User: The target is a CMP/dCMP-type deaminase domain-containing protein from Planctomycetota.

Target sequence: MSNTDGHAKWDRRFMLLADHIAAWSKDPSRGVGAVIVSDDRRICATGYNGLPAGVEDRPDRLERPTKYDLICHAEINAIVQCARQGISCFGSTIYSTFFPCNTCTLAIIQAGIRRVVSWEPASGDEHWEASIATSRELLDEAGIIQTVLERRDDT

Starting binder sequence: LSPKDERFLEANQEFLGRVLAHSVAFAAKPFPYATPAELALMARQREEALRVLRRIFEETASLPDDDQ

Predicted starting complex, target first:
Amino acid sequence: MSNTDGHAKWDRRFMLLADHIAAWSKDPSRGVGAVIVSDDRRICATGYNGLPAGVEDRPDRLERPTKYDLICHAEINAIVQCARQGISCFGSTIYSTFFPCNTCTLAIIQAGIRRVVSWEPASGDEHWEASIATSRELLDEAGIIQTVLERRDDT
Amino acid sequence: LSPKDERFLEANQEFLGRVLAHSVAFAAKPFPYATPAELALMARQREEALRVLRRIFEETASLPDDDQ
Repeated sequence: MSNTDGHAKWDRRFMLLADHIAAWSKDPSRGVGAVIVSDDRRICATGYNGLPAGVEDRPDRLERPTKYDLICHAEINAIVQCARQGISCFGSTIYSTFFPCNTCTLAIIQAGIRRVVSWEPASGDEHWEASIATSRELLDEAGIIQTVLERRDDT
Repeated sequence: LSPKDERFLEANQEFLGRVLAHSVAFAAKPFPYATPAELALMARQREEALRVLRRIFEETASLPDDDQ
């Protein structure tokens, strides 16, 4: 059946914004950007991966293995921004430039977010597929809609 | 830009500026304590975000509208 989700143009717009947000990340290996949008298409929060606000961006904190302990994920940063501003993300959509990991998925579920949008992964990333399998399963069980977009290359 | 896209940009201008100013780098500092350099950066980020969003809308304007 044709899926006319009714969101394709706006999903692309918000994913492109998330790409821009990702470029602000100081993570030397991978920047991730996230945007949370209410069901009436108001932008509620953004986030990118990085050290917590107010913590010094020392090079030793941004390199392996230390960064795995200290870097806040884009999705978590966006969700907590909603909390800081007193804006509910319940029923919202989160756009993230990478599919959320297990920890971020737990937060997405508990925040009451209803839809997750991400870019299709680069082909051949076998570790990525295994790493997200649990996240996909949990999102499915929670009834959260998962939308994966192709990057526009006009092919 | 269509009038609909312009209304969206206007409706979101304050939110987008505030949301981007609270991005990770500046969120822990209360704004009353921001230095002049930090305030200038935030002003540039707000203006950049609006330009980027307008460019995104222009580049996607020809896509089929959601549900026509």

Advisor: All structures and binding effects discussed here are predictions, and none has been measured.

User: What does H22F+R55E do to the starting binder?

Advisor: Predicted affinity hardly moves, so the starting design stays. Binder His22, in the first helix, lies against target Gln81 and hydrogen-bonds to it through its own backbone, whereas Phe22 rests against target Gln85. Binder position 55, in the second helix, has no lasting contact as either arginine or glutamate.

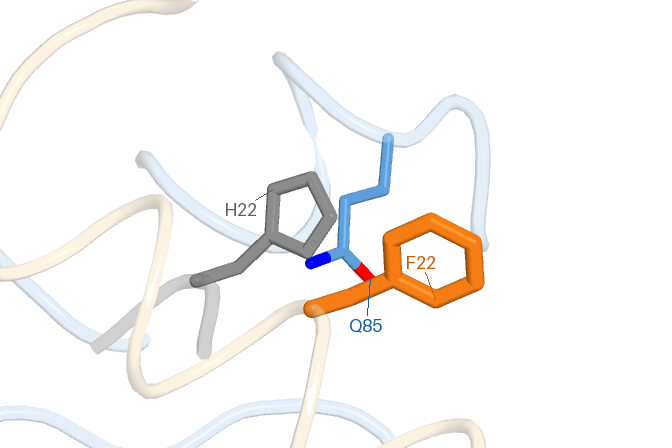
H22F near target Gln85, with the old side chain in gray, the new one in orange and the target in blue. Here and below, any dashes link polar atoms that lie close in one sampled model; the description keeps to bonds found in a majority of the models.

User: What about F8D+F31D?

Advisor: Predicted affinity rises sharply, making this the best design so far. In the binder's first helix, Phe8 touches target Trp10, Phe14 and Arg41. Asp8 keeps the Trp10 contact and forms a salt bridge with target Arg42, while binder Asp5 gains one with target Lys9. An acid plausibly suits this positively charged patch. Binder loop position 31 has no steady contact before or after, but the two mutations are not tested separately. Both carry forward.

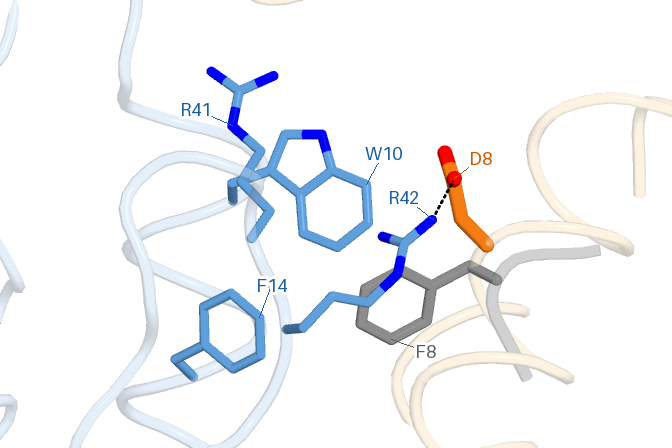
F8D with target Trp10, Phe14, Arg41 and Arg42.

User: How does F26Y+L63M fare on that background?

Advisor: The predicted effect is neutral, and neither mutation is kept. Binder Tyr26 retains the contact of Phe26 with target Arg84 but leaves target Ala53. Met63, in the binder's tail, touches target Lys9, as Leu63 does, and also reaches target Arg12. The loss and gain may offset each other, or both may matter little.

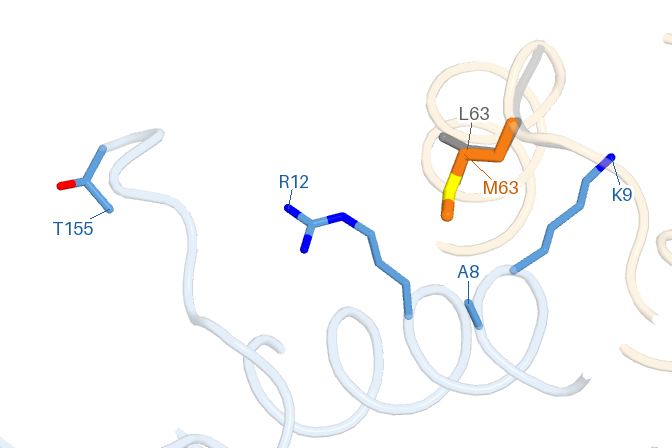
L63M with target Ala8, Lys9, Arg12 and Thr155.

User: And N12F+S23N?

Advisor: The calculation strongly disfavors this mutant. Binder Asn12, in the first helix, hydrogen-bonds to the backbone of target Arg41 and Ile43. Phe12 cannot, and its ring spreads toward target Trp10 and Phe14. Binder Asn23 keeps the serine's bond to target Gln81 and adds target Arg84, but binder Asp5 and Asp8 lose their salt bridges. The ring may crowd its neighbors, though either mutation could contribute.

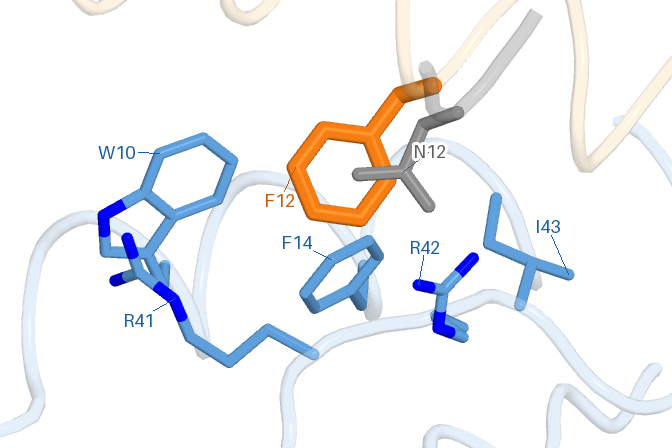
N12F among target Trp10, Phe14, Arg41, Arg42 and Ile43.

User: What comes of F15D+I56W?

Advisor: Predicted affinity falls a long way. Binder Asp15 stays against target Arg42 and Ile43, like the phenylalanine, adding a salt bridge to the former and a hydrogen bond to the backbone of the latter. In the second helix, binder Trp56 keeps the isoleucine's contacts with target Arg13, Leu16 and Leu17 and extends to Phe14 and His20. The binder shifts, however, and its Asp5 and Asp8 each lose a salt bridge. The indole may be too large, or Asp15 may compete with Asp8 for the same arginine.

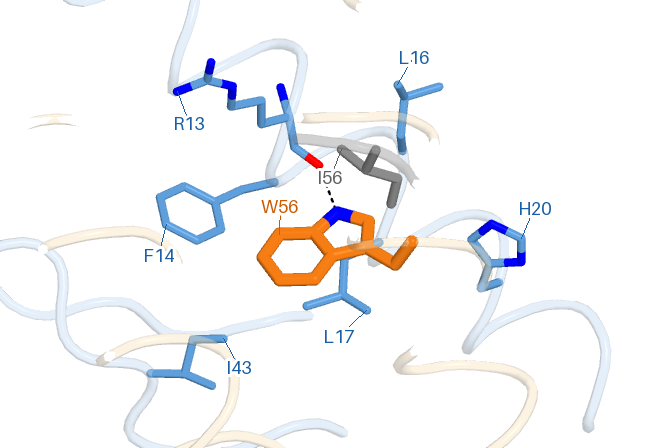
I56W with target Arg13, Phe14, Leu16, Leu17, His20 and Ile43.

User: What happens with F26H alone?

Advisor: It is predicted to be harmless, with no gain to carry forward. Binder His26, late in the first helix, gives up the phenylalanine's contacts with target Ala53 and Arg84, and binder Ser23 loses its hydrogen bond to target Gln81. These interactions appear dispensable.

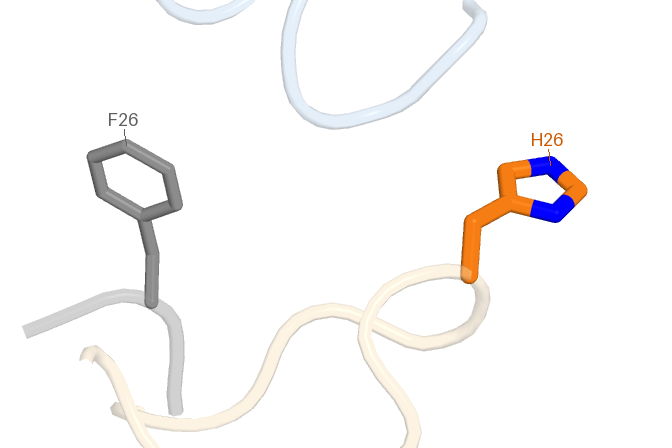
F26H, with the old binder overlaid on the new pose.

User: What is the prediction for L16E+V52L?

Advisor: Predicted affinity falls steeply. Binder Leu16 nestles against target Leu17 and Ile43, while Glu16 finds no steady partner, and the binder shifts. In the second helix, binder Leu52 keeps the valine's contact with target His20 and adds target Leu17. A charge facing hydrophobic side chains could be costly, since it would shed water with little in return, but the pair does not isolate it.

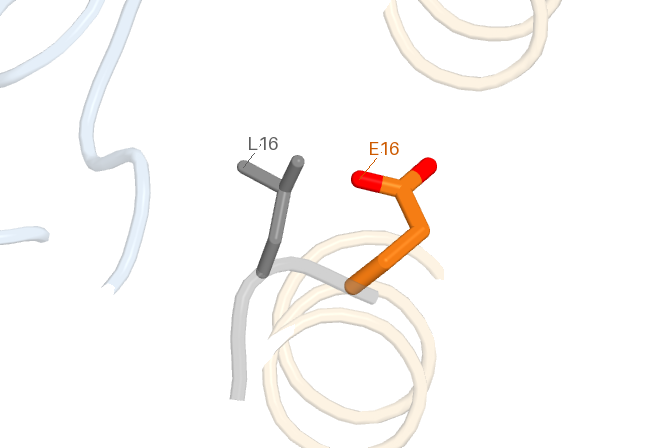
L16E, with the old binder superimposed on the new pose.

User: How about N12Y?

Advisor: The predicted effect is strongly negative. Binder Tyr12 only grazes target Trp10, and the asparagine's bonds to the backbone of target Arg41 and Ile43 disappear, along with the salt bridges of binder Asp5 and Asp8. This single mutation echoes the Phe12 mutant, suggesting that an aromatic ring is too bulky here.

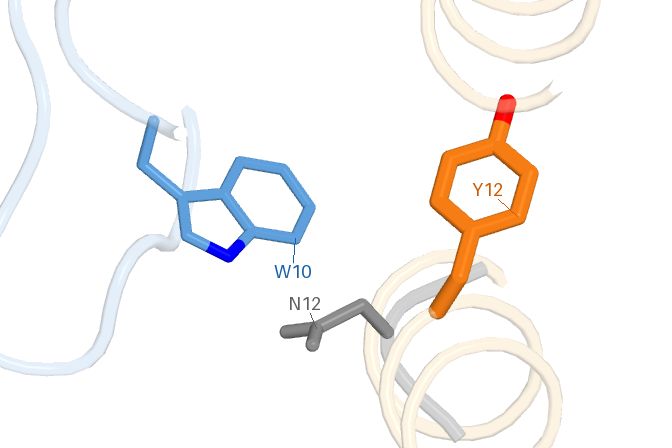
N12Y beside target Trp10.

User: What does D8R+A49Q do?

Advisor: It is predicted to be very harmful. Binder Arg8 loses the aspartate's contacts with target Trp10 and Arg42, and the pose moves. Binder Gln49, in the second helix, stays against target Trp24, like the alanine, and adds a hydrogen bond to target Thr46. Repulsion between Arg8 and the target's basic patch would fit, although the larger residue at 49 may also displace the binder.

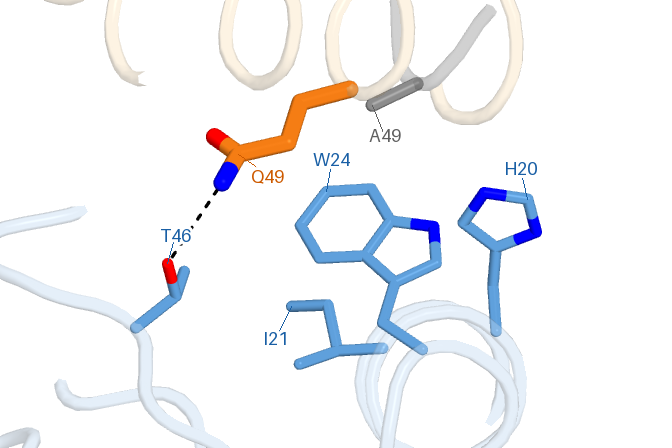
A49Q with target His20, Ile21, Trp24 and Thr46.

User: How does Y33N+I56M compare with the best design so far?

Advisor: It is heavily disfavored by the calculation. Binder Tyr33, in the loop between the helices, leans on target Gly54, whereas Asn33 makes no lasting contact. Binder Met56 touches only target Leu16, giving up Arg13 and Leu17. A compact, branched isoleucine may fit better than either methionine or tryptophan, but both replacements come with a second mutation, so the cause remains open.

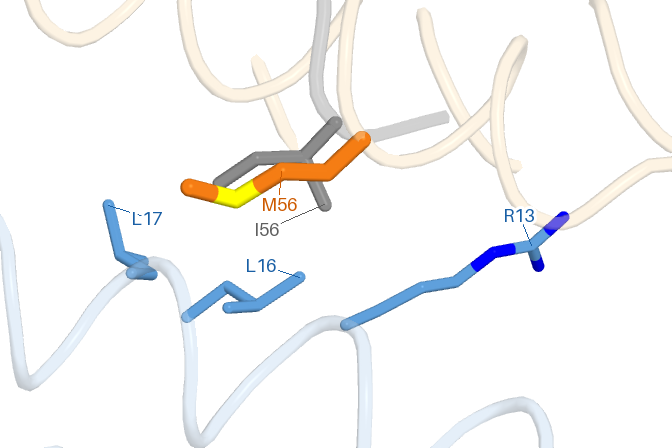
I56M near target Arg13, Leu16 and Leu17.

User: What about L16Y?

Advisor: Predicted affinity falls sharply. Binder Tyr16 still meets target Ile43 but loses the leucine's contact with target Leu17. Farther along the binder, Ser23, Phe26 and Tyr33 let go of target Gln81, Arg84 and Gly54, respectively. Together with the Glu16 mutant, this suggests that the middle of the first helix needs a nonpolar side chain of moderate size.

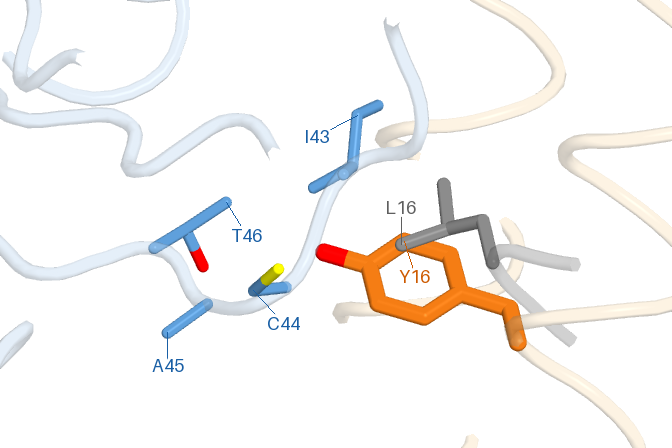
L16Y with target Ile43, Cys44, Ala45 and Thr46.

User: And A11Y?

Advisor: The predicted effect is negative. Binder position 11, in the first helix, touches target Arg42 as either alanine or tyrosine. With the tyrosine, binder Asp5 and Asp8 lose their salt bridges to target Lys9 and Arg42, and binder Asn12 loses its bond to the backbone of target Arg41. The ring seems to disturb this polar network without supplying a substitute.

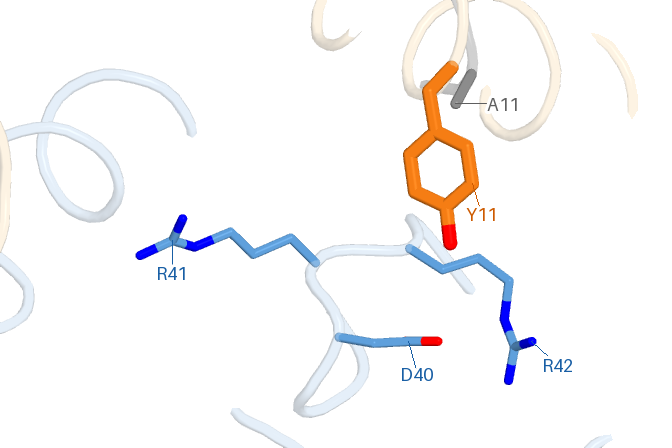
A11Y beside target Asp40, Arg41 and Arg42.

User: What does A11E do at the same position?

Advisor: Predicted affinity is essentially unchanged, and the alanine stays. Binder Glu11 keeps the contact with target Arg42 and forms a salt bridge to it, while binder Asp8 loses its own bridge and Asn12 no longer rests on that arginine. One acid appears to stand in for the other, which could explain why glutamate is tolerated yet adds nothing.

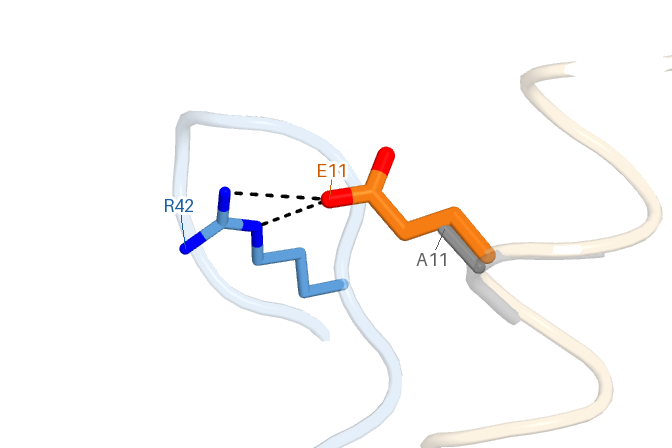
A11E with target Arg42.

User: How does F57L+D66S turn out?

Advisor: The calculation disfavors it by a wide margin. Binder Leu57, in the second helix, retains the phenylalanine's contacts with target Trp10 and Arg13. In the tail, binder Asp66 lies along target Gly6 through Trp10 and hydrogen-bonds to the backbone of Ala8, Lys9 and Trp10, whereas Ser66 merely brushes target Gly6. The pose also changes. Aspartate is well suited to the exposed backbone NH groups at the start of a helix, so losing this cap may matter, though the smaller residue at 57 could contribute.

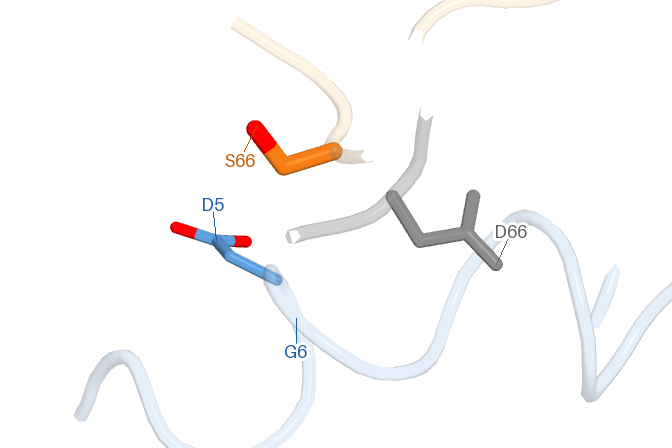
D66S near target Asp5 and Gly6, with the old binder overlaid on the new pose.

User: What is the effect of L53Y?

Advisor: It is predicted to be highly harmful. Binder Leu53, in the second helix, only skims target Leu17 and Ile43. Tyr53 presses against both and reaches target Phe14, but binder Asp5 and Asp8 lose their salt bridges to target Lys9 and Arg42. The ring may act as a wedge, gaining local contact at the expense of the fit nearby.

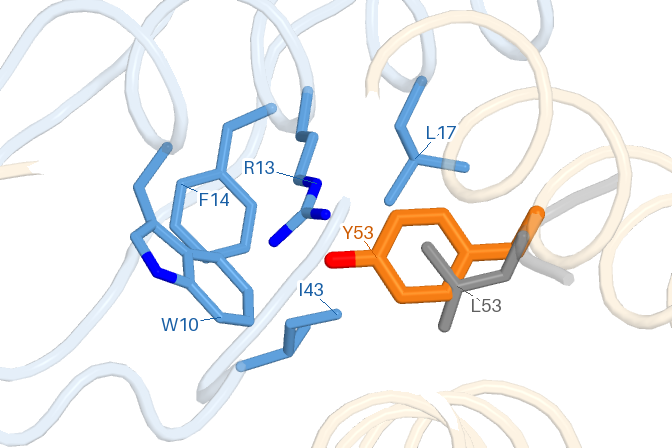
L53Y among target Trp10, Arg13, Phe14, Leu17 and Ile43.

User: How about D5Y+V19F?

Advisor: There is a large fall in predicted affinity. Binder Asp5 forms salt bridges with target Lys9 and Arg13, and binder Val19 sits against target Ala45. Neither aromatic replacement holds a steady contact, and the binder moves, with its Asp8 leaving target Arg42 and its Leu16 leaving target Leu17. Lost charge pairing, added bulk along the first helix, or both could be responsible.

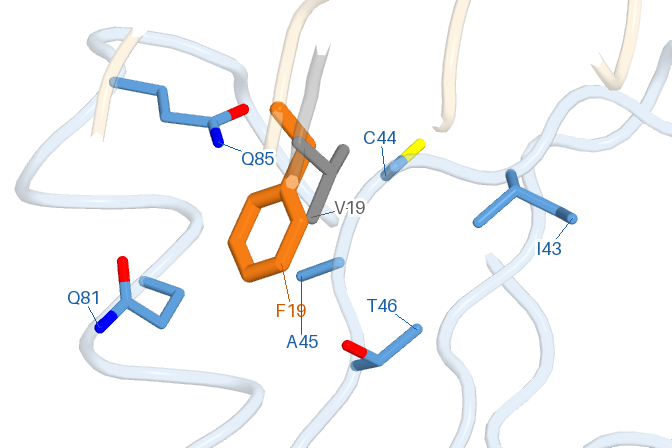
V19F with target Ile43, Cys44, Ala45, Thr46, Gln81 and Gln85.

User: What happens with P30Y?

Advisor: Predicted affinity rises, and the mutation joins the best design so far. Binder Pro30, at the end of the first helix, has no lasting target contact, and Tyr30 only grazes target Gly54. The gains lie in the adjoining loop, where binder Asp31 now meets target Ala53 and Gly54, and binder Tyr33 adds target Val55. The tyrosine's own contact explains little, so replacing the proline may help by letting the loop settle closer.

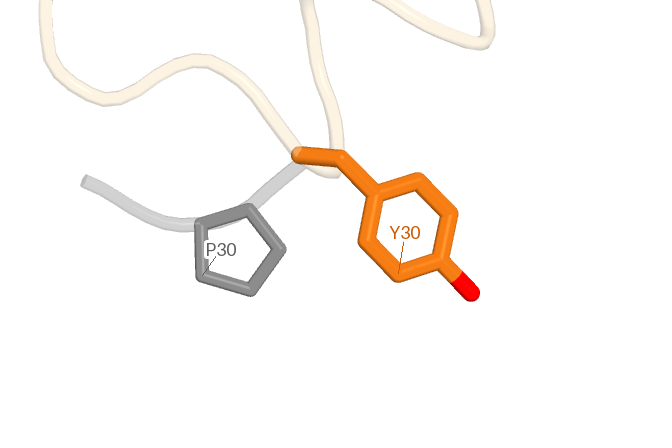
P30Y, with the old binder superimposed on the new pose.

User: Starting from there, what does F15A+S23R do?

Advisor: The pair is predicted to be harmless but no help, so it is not kept. Binder Ala15 retains the phenylalanine's contact with target Ile43 and loses Arg42. Binder Arg23 trades the serine's hydrogen bond to target Gln81 for one to target Tyr48, and lies against target Trp24. Either the ring at 15 is dispensable or the arginine makes up for it.

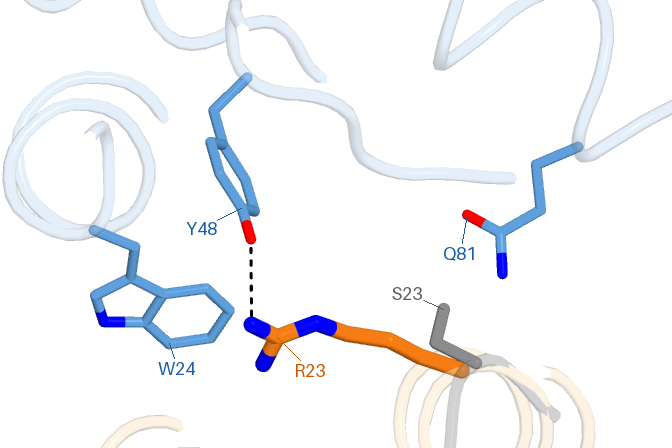
S23R with target Trp24, Tyr48 and Gln81.

User: And N12L+D65N?

Advisor: The calculation rates it about level with the best design so far, which stays. Binder Leu12 gives up the asparagine's bonds to the target backbone but fits against target Trp10, Phe14 and Ile43. In the tail, binder Asn65 replaces a salt bridge to target Lys9 with a hydrogen bond. Binder Asp5 and Asp8 each lose a salt bridge too, so nonpolar contact may be compensating. This suggests that the aromatic residues at 12 suffer from their size or shape more than from missing hydrogen bonds.

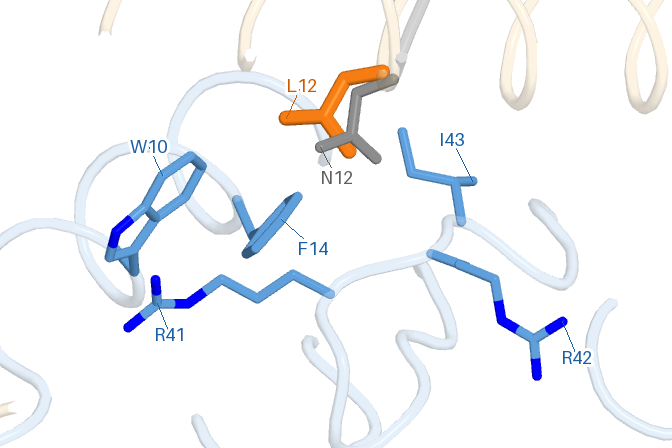
N12L among target Trp10, Phe14, Arg41, Arg42 and Ile43.

User: Which design is best overall?

Advisor: It is the one carrying F8D+P30Y+F31D. The calculation strongly favors it over the start, and its interface is predicted with confidence.

Final binder sequence: LSPKDERDLEANQEFLGRVLAHSVAFAAKYDPYATPAELALMARQREEALRVLRRIFEETASLPDDDQ

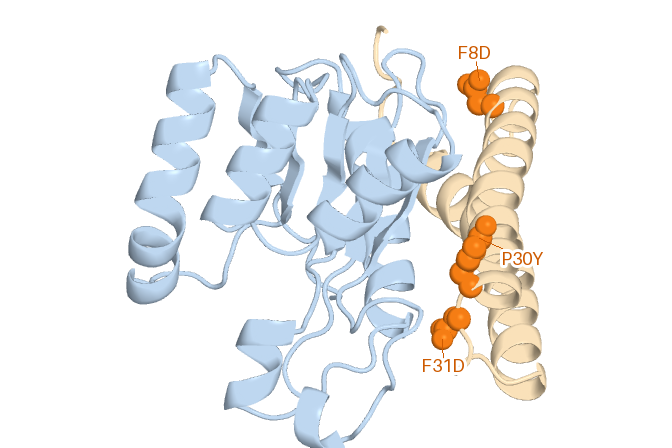
The whole final complex, with the target in pale blue, the binder in pale orange and the side chains that differ from the start as orange spheres.

User: What does this target want from a binder?

Advisor: The predictions favor acidic residues facing the target's basic patch. Binder Asp5 pairs with target Lys9 and Arg13, binder Asp8 with target Arg42, and binder Asp66 with target Arg41 and the backbone of Ala8 through Trp10. Individual salt bridges can be lost or exchanged, but the mutants that replace these three acids are all strongly disfavored, in each case alongside a second mutation.

Beside that patch, the predictions favor moderately sized nonpolar side chains: binder Leu16 against target Leu17 and Ile43, and binder Leu53 lightly touching the same surface. Binder Val19, Ile56 and Phe57 also seem worth keeping, though that evidence comes from paired mutations. Binder position 12 suits asparagine and appears to accept leucine, while position 11 takes alanine or glutamate. At binder position 30, tyrosine is preferred to proline, with the following loop lying along target Ala53 through Glu56. Binder positions 22, 26, 55, 63 and 65 look more forgiving.

The calculation argues against aromatic rings at binder positions 11, 12, 16 and 53, and probably against a positive charge at 8 or a negative one at 16. A larger side chain that touches more of the target can still lower predicted affinity when the surrounding contacts give way.